# A nanobody against the GrpE HSP-70 cofactor, mutation by mutation

The surface this nanobody covers is largely helical, with leucine, methionine and phenylalanine side chains lying alongside acidic ones. It belongs to the protein GrpE HSP-70 cofactor from Alphaproteobacteria, and the sequence shown may be a single domain of that protein.

Target sequence: MIFVAGTMTMNPEIIDDFKAEVAAMVDKVRAEDGCLHYSLLVEDADKGLVNVLEKWRDDDALLVHFGQPWIMAFFEKFFPHMQDTTVKVFDISGERPLPGSE

Starting nanobody (VHH), 119 residues: DVQLVESGGGLVQAGGSLRLSCAASGFTLNDFLMYWGRQAPGKGREWVSGIMPNSDRTAYAKSVKGRFTISRDNAKNTLYLQMNNLKPEDTALYYCARMGFGPGGGIYWGQGTQVTVSS

Computed backbone of the complex, before any changes:
Amino acid sequence: MIFVAGTMTMNPEIIDDFKAEVAAMVDKVRAEDGCLHYSLLVEDADKGLVNVLEKWRDDDALLVHFGQPWIMAFFEKFFPHMQDTTVKVFDISGERPLPGSE
Amino acid sequence: DVQLVESGGGLVQAGGSLRLSCAASGFTLNDFLMYWGRQAPGKGREWVSGIMPNSDRTAYAKSVKGRFTISRDNAKNTLYLQMNNLKPEDTALYYCARMGFGPGGGIYWGQGTQVTVSS
Repeated sequence: MIFVAGTMTMNPEIIDDFKAEVAAMVDKVRAEDGCLHYSLLVEDADKGLVNVLEKWRDDDALLVHFGQPWIMAFFEKFFPHMQDTTVKVFDISGERPLPGSE
Repeated sequence: DVQLVESGGGLVQAGGSLRLSCAASGFTLNDFLMYWGRQAPGKGREWVSGIMPNSDRTAYAKSVKGRFTISRDNAKNTLYLQMNNLKPEDTALYYCARMGFGPGGGIYWGQGTQVTVSS
């Protein structure tokens, strides 16, 4: 089980288009085999600051995701506008409930 | 200068095999997500296979799984696609791609090599 998590900063002029295209595709991404959570949320549009939190079953699921034609088109459109990123892939050894949430 | 040059395409009978090569220059191939894609006549681009930058972890489109194998040779800075049991529907222009994340990231595409599978 893996997380893809961190922040990225993009040119603010593209951020409204980014937000709209994420909103249009998010249900399709969440239906992909091995997608356990998917969120690209604009935190500060004026700064172009985006929070990234994704959870995938494994690297195979993530590789298939990155290869989807509509995801590759999304990357081609928006990643040239990326200015900075802390996003990384994290290997997760396990999970447990928040105390008292069961 | 980032360059990706594909070779190894050609005409082959159904059931045959081909090995495609993608020679990379201007960057270290193993540092990036590397993909093979294809474009059939009159169709959009289709993802075929990918390989992770720091491992032997690979993935395949359902239509080619079990028939195609992606690999890399770091000493030659070259990506490969071994295609076995080829079918007429595999006919396409095949190209490799480098996907980078972070500043200056994006997708770099090769020009492609034609694969034609006759029935």

At the start, the binder's CDR2 loop lies against target Asp59, Asp60, Leu62 and Leu63. CDR1 meets target Phe66 and Met72, and CDR3 extends from there toward target Phe75, Phe79 and Gln83. Several framework residues also reach the target.

All structures and changes in binding described here are computed predictions rather than measurements. Residues are numbered sequentially along each chain, without an antibody numbering scheme. Each variant is made from the best design so far, called the parent sequence, and compared with it. Mutations are always in the binder.

## 1. Met99Phe

Met99 in CDR3 rests against target Phe66, Met72 and Phe75. What is the predicted effect of Met99Phe on binding?

Result: Neutral. Phenylalanine meets the same target residues, which suggests that either large hydrophobic side chain can serve here. The parent sequence keeps Met99.

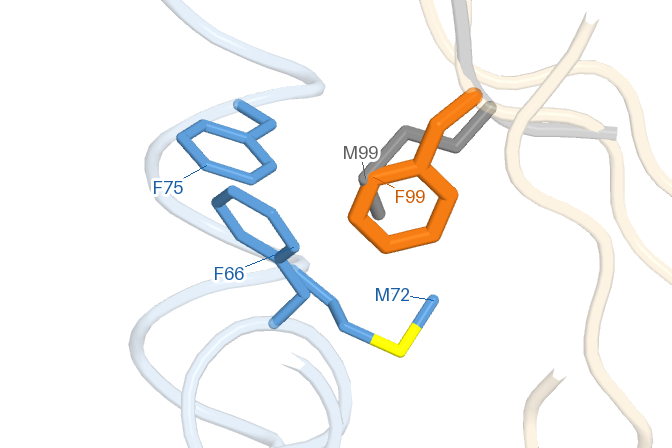
Met99Phe beside target Phe66, Met72 and Phe75, with the old side chain in gray, the new one in orange and target residues in blue. Throughout, dashed lines are the polar contacts of just the one model drawn; only those that persist from model to model count as bonds in the text.

## 2. Tyr35Phe

Tyr35 in CDR1 contacts target Phe66 and Met72. Is Tyr35Phe, which removes its hydroxyl, harmful or helpful to the complex?

Result: Helpful, according to the prediction. Phe35 touches only target Met72 in this model, so added contact does not explain the gain. A ring without a polar hydroxyl may be easier to bury among hydrophobic neighbours. Tyr35Phe joins the parent sequence.

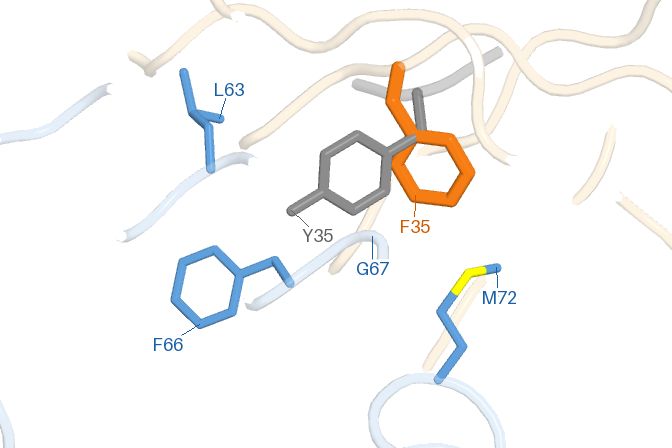
Tyr35Phe with target Leu63, Phe66, Gly67 and Met72.

## 3. Gly104Arg

Gly104 in CDR3 only grazes target Phe79, Pro80 and Met82. Is binding preserved in the Gly104Arg variant?

Result: Yes, predicted binding is essentially preserved. The arginine finds no lasting partner on the target. Elsewhere, binder Phe35 gains target Leu63, Phe66 and Gly67, while binder Leu33 loses target Leu63 and binder Pro103 loses target Gln83. These shifts may offset one another, and Gly104 stays.

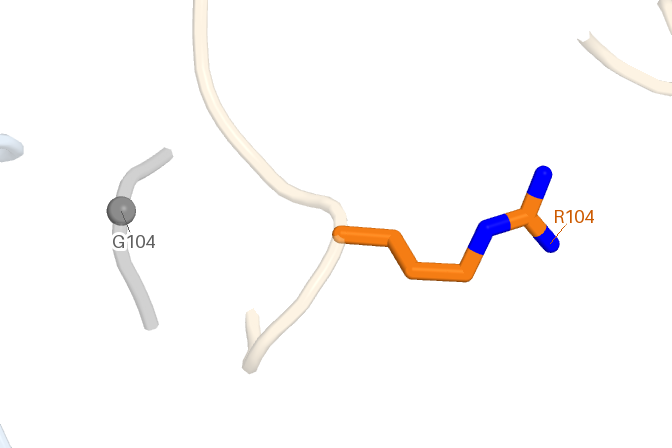
Gly104Arg, with the old binder laid onto the new pose and no target residue close enough to draw.

## 4. Phe101Val

Phe101 in CDR3 sits among the rings of target Phe66, Phe75 and Phe79. Does Phe101Val improve complementarity at the interface?

Result: No, predicted binding is about unchanged. Valine reaches only target Phe79, and binder Met52 loses touch with target Leu62. The contacts do not explain why these losses are tolerated. The mutation is not carried forward.

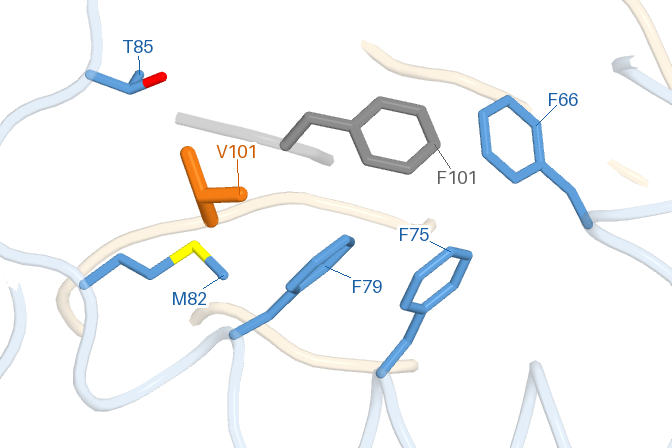
Phe101Val with target Phe66, Phe75, Phe79, Met82 and Thr85.

## 5. Gly104Ile

Gly104 in CDR3 lies just within reach of target Phe79, Pro80 and Met82. Judge the Gly104Ile variant: does binding drop?

Result: Yes, it is predicted to drop. Isoleucine makes no stable contact with the target, and binder Pro103 leaves target Gln83. Arginine loses that same contact without a penalty, so the cause may instead be isoleucine's branching near the backbone or its exposed hydrophobic surface. Gly104 remains.

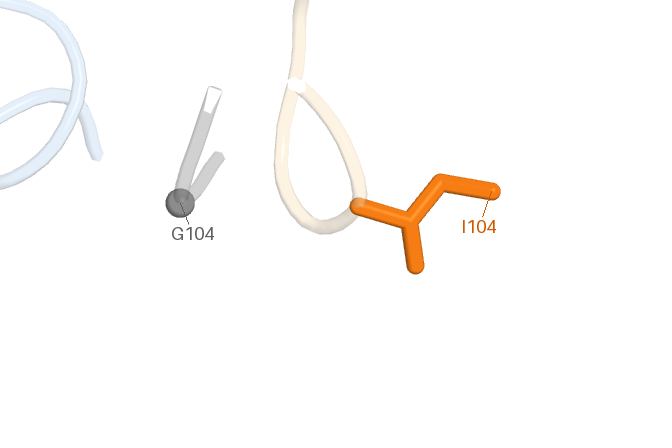
Gly104Ile, with the old binder superimposed on the new pose and no target residue near enough to show.

## 6. Gly105Pro

Gly105 in CDR3 brushes target Phe79 and Pro80. Statement: Gly105Pro would impair recognition of the target. True?

Result: Not true; modelled recognition stays steady. Proline makes only faint contact with target Pro80, and binder Met52 loses target Leu62. The loop seems to accept a stiffer residue here without profiting from it. The parent sequence is unchanged.

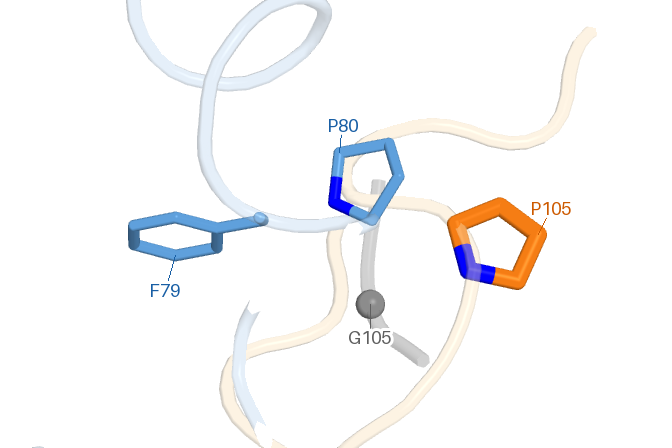
Gly105Pro near target Phe79 and Pro80.

## 7. Ala59Lys

The binder's Ala59, in CDR2, lies against target Asp60 and Leu63. What is the expected effect of Ala59Lys on binding?

Result: Negative. Lysine keeps those neighbours and adds target Val64, but forms no salt bridge with target Asp60. Meanwhile, binder Trp47 loses target Val64 and binder Met52 loses target Leu62. The long side chain probably crowds its surroundings while bringing in an unpaired charge. Ala59 is retained.

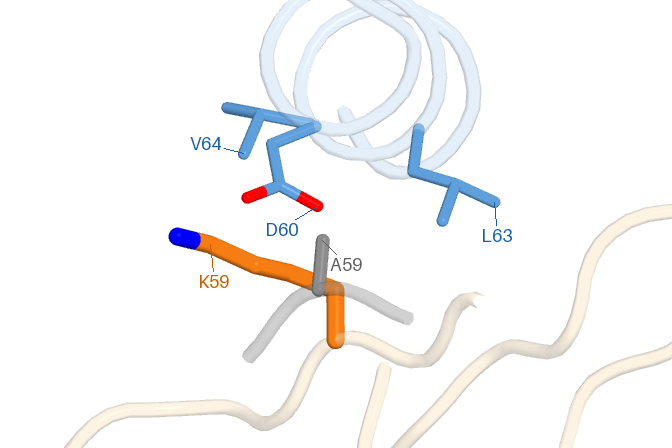
Ala59Lys with target Asp60, Leu63 and Val64.

## 8. Thr58Val

Thr58 in CDR2 has only marginal contact with target Asp60 and Leu63. Does Thr58Val harm the complex or help it?

Result: Neither; the prediction is roughly neutral. Valine is similar in shape and just as loosely engaged with the same residues, so exchanging a hydroxyl for a methyl likely matters little to the interface. Thr58 stays.

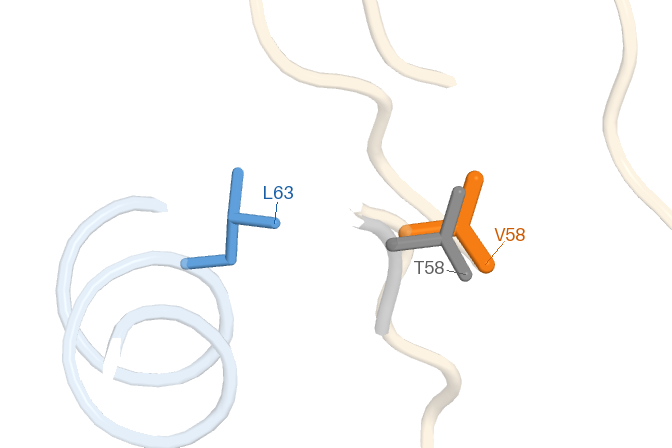
Thr58Val beside target Leu63.

## 9. Ile107Val

Ile107 in CDR3 presses against target Met72 and Glu76. Is binding preserved when Ile107Val shortens this side chain by one carbon?

Result: Preserved and greatly improved, in the prediction. Val107 keeps those contacts and adds target Phe75, while binder Phe35 gains target Leu63, Phe66 and Gly67. Binder Leu33, Met52 and Phe101 lose target Leu63, Leu62 and Phe79, respectively.

A smaller residue that reaches more of the target suggests that isoleucine's extra bulk keeps the surfaces from settling together. The new Phe35 contacts are unlikely to be the whole reason, since they also appear in the neutral Gly104Arg variant. Ile107Val joins Tyr35Phe in the parent sequence.

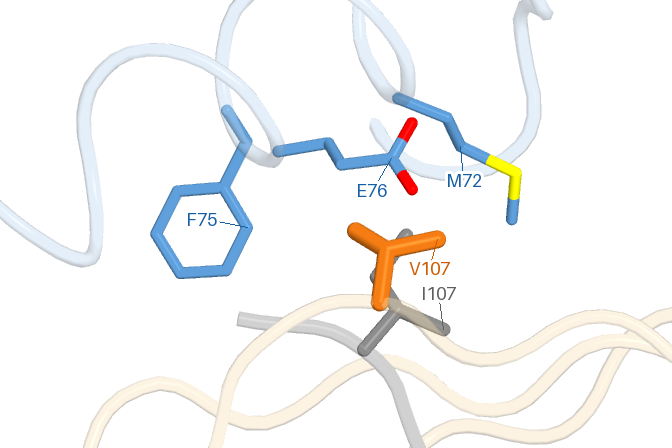
Ile107Val with target Met72, Phe75 and Glu76.

## 10. Phe101Met

Phe101 in CDR3 now contacts target Phe66 and Phe75. Does Phe101Met make the interface more complementary?

Result: No, predicted binding worsens sharply. Methionine keeps those partners and adds target Phe79. Binder Leu33 also gains target Leu63, and binder Pro103 gains target Gln83 and Asp84. However, binder Arg45 loses target Pro69 and binder Ala97 loses target Met72.

The binder may be shifting into a poorer fit despite the added contacts. Since valine is tolerated in an earlier parent sequence, any need for the ring seems to depend on context. Phe101 is kept.

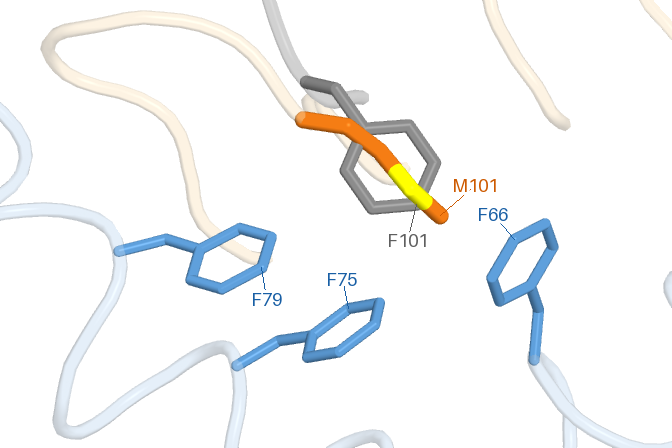
Phe101Met with target Phe66, Phe75 and Phe79.

## 11. Phe35His

Phe35 in CDR1 nestles against target Leu63, Phe66, Gly67 and Met72. Judge the Phe35His variant: does binding fall?

Result: Yes, computed binding falls. Histidine holds only target Phe66 and Met72. Binder Leu33 picks up target Leu63, but binder Arg57 loses its salt bridge to target Asp60, and binder Arg45 and Ala97 part from target Pro69 and Met72, respectively. As with tyrosine, a polar group appears less suited to this hydrophobic site. Phe35 stays.

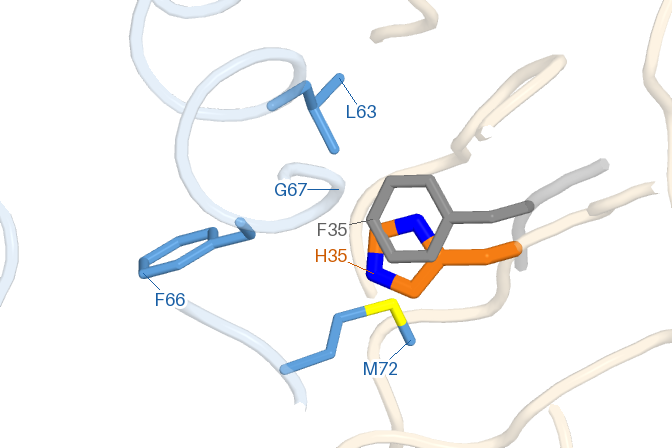
Phe35His with target Leu63, Phe66, Gly67 and Met72.

## 12. Met99Phe

With Tyr35Phe+Ile107Val in place, Met99 in CDR3 still touches target Phe66, Met72 and Phe75. Statement: Met99Phe would now impair recognition. True?

Result: Not true; recognition is predicted to hold steady. The ring contacts target Phe66 and Phe75, though this time it misses Met72. The position again seems to accept either hydrophobic side chain, and Met99 remains.

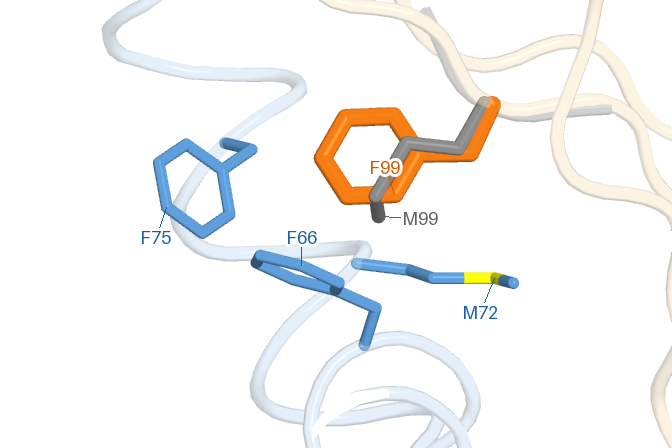
Met99Phe with target Phe66, Met72 and Phe75.

## 13. Phe35Leu

The ring of Phe35 in CDR1 spans target Leu63, Phe66, Gly67 and Met72. How is Phe35Leu predicted to affect binding?

Result: Negatively, and by a wide margin. Leucine reaches only target Met72. Binder Arg57 loses its salt bridge to target Asp60 and binder Ala97 loses target Met72, although binder Leu33 gains target Leu63 and binder Phe101 gains target Phe79. Hydrophobicity alone seems insufficient: the site probably needs the breadth of a flat ring. The parent sequence keeps Phe35.

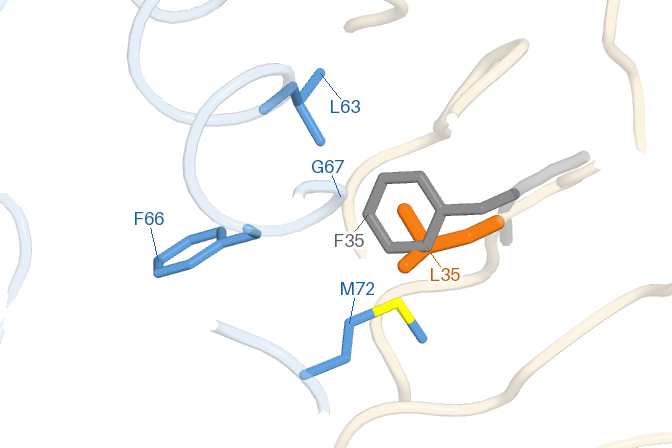
Phe35Leu with target Leu63, Phe66, Gly67 and Met72.

## 14. Leu33Met

Leu33 in CDR1 leans on target Phe66. Is Leu33Met harmful or helpful to the complex?

Result: Helpful, as modelled. Methionine keeps target Phe66 and also reaches target Leu63. Its longer, unbranched side chain plausibly bridges these hydrophobic residues without disturbing its neighbours. The mutation is carried forward, making the parent sequence Leu33Met+Tyr35Phe+Ile107Val.

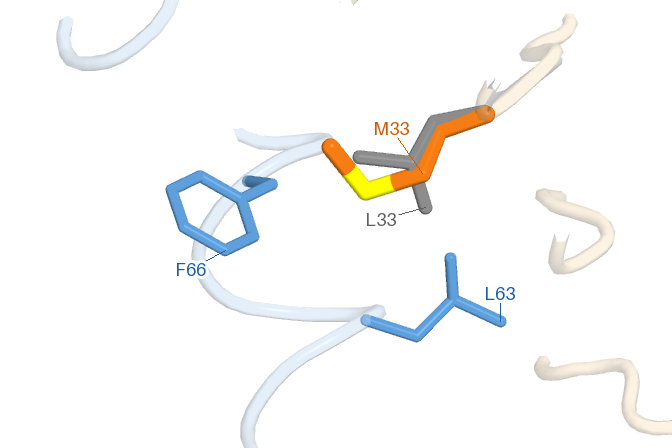
Leu33Met beside target Leu63 and Phe66.

## 15. Arg57His

Arg57 in CDR2 lies along target Asp59 and forms salt bridges with it and with target Asp60. Is binding preserved in the Arg57His variant?

Result: No, predicted binding is reduced. Histidine still touches target Asp59, but the salt bridges disappear. Being shorter and mostly uncharged at neutral pH, it is likely a poorer partner for this acidic patch. Arg57 is retained.

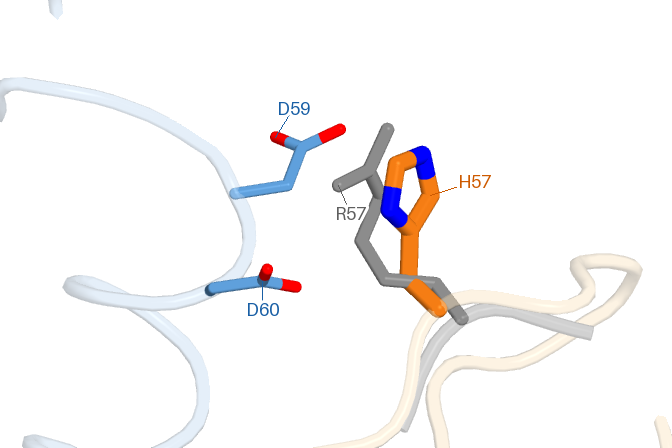
Arg57His with target Asp59 and Asp60.

## 16. Gly100Val

Gly100 in CDR3 scarcely reaches target Phe79. Does Gly100Val improve complementarity with the target?

Result: No, binding is predicted to become much worse. Valine still only skims target Phe79. Binder Pro103 gains target Gln83, but binder Arg45, Ala97 and Val107 lose target Pro69, Met72 and Phe75, respectively. Such scattered changes suggest that glycine permits a loop shape that a branched residue disrupts. Gly100 stays.

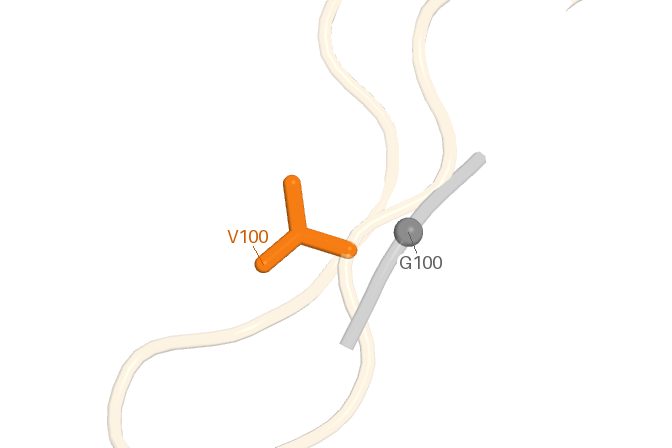
Gly100Val, with no target residue close enough to draw.

## 17. Phe101Ser

In the current parent sequence, Phe101 in CDR3 meets target Phe66, Phe75 and Phe79. Judge the Phe101Ser variant: does binding drop?

Result: Yes, predicted binding drops steeply. Serine retains only target Phe79. Binder Met52 gains target Leu62, but binder Met33 loses target Leu63, binder Ala97 loses target Met72, and binder Arg57 no longer pairs with target Asp60.

Valine also touches only target Phe79, yet is tolerated in variant 4. Serine's polarity, the changed parent sequence or both may account for the difference. Phe101 remains.

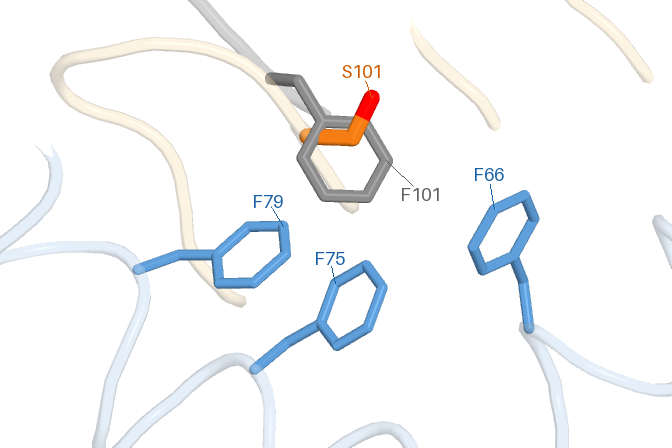
Phe101Ser with target Phe66, Phe75 and Phe79.

## 18. Phe35Leu

Phe35, now with Met33 nearby in CDR1, still contacts target Leu63, Phe66, Gly67 and Met72. Statement: Phe35Leu would impair recognition in this setting. True?

Result: True, recognition is expected to be severely impaired. Leucine again touches only target Met72. Binder Met52 gains target Leu62, while binder Arg57 loses its salt bridge to target Asp60, and binder Ala97 and Val107 lose target Met72 and Phe75, respectively. The binder's Met33 apparently cannot make up for the missing ring, and Phe35 is kept.

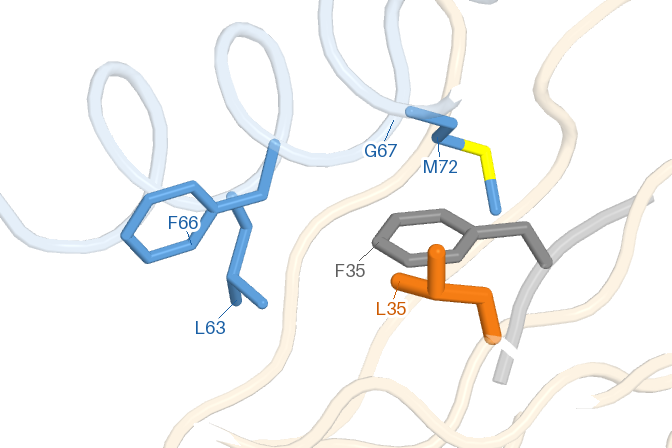
Phe35Leu among target Leu63, Phe66, Gly67 and Met72.

## The final design

The best design overall is Leu33Met+Tyr35Phe+Ile107Val. It is predicted to bind far better than the starting nanobody, and its interface is modelled with confidence, though whether it really binds is unknown.

Final sequence: DVQLVESGGGLVQAGGSLRLSCAASGFTLNDFMMFWGRQAPGKGREWVSGIMPNSDRTAYAKSVKGRFTISRDNAKNTLYLQMNNLKPEDTALYYCARMGFGPGGGVYWGQGTQVTVSS

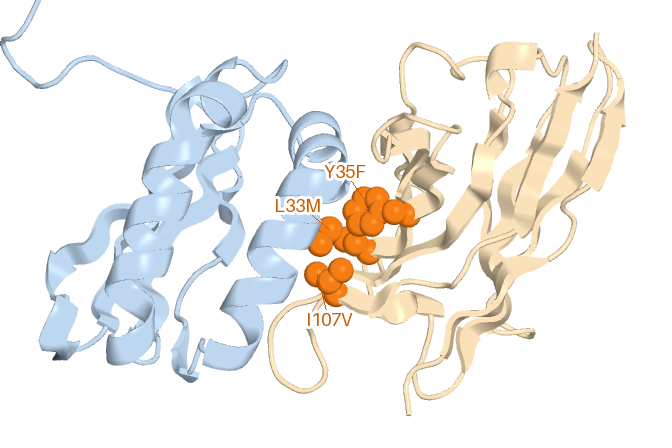
The whole final complex, with the target in pale blue, the binder in pale orange and the side chains of Leu33Met+Tyr35Phe+Ile107Val as orange spheres.

## What this target wants from a binder

The predictions favor closely fitted hydrophobic side chains over target Leu63, Phe66, Met72 and Phe75. In the binder, that means a nonpolar aromatic ring at 35, a flexible methionine at 33 and a compact valine at 107. Position 99 accepts methionine or phenylalanine. Position 101 favors phenylalanine over methionine or serine in the later parent sequences, although valine is tolerated earlier.

Around this core, the predictions favor arginine at binder position 57, paired with target Asp59 and Asp60, and alanine over lysine at binder position 59. The framework also takes part, though no variant tests it: binder Arg45 meets target Pro69, binder Trp47 covers target Val64 and Gly67, and binder Trp109 touches target Met72 and hydrogen-bonds to target Glu76.

The predictions argue against polar rings or leucine at binder position 35, against giving up the charge at 57, and against replacing Gly100 with valine or Gly104 with isoleucine. The mutations tried at the binder's lightly engaged positions 58, 104 and 105 bring no predicted gain.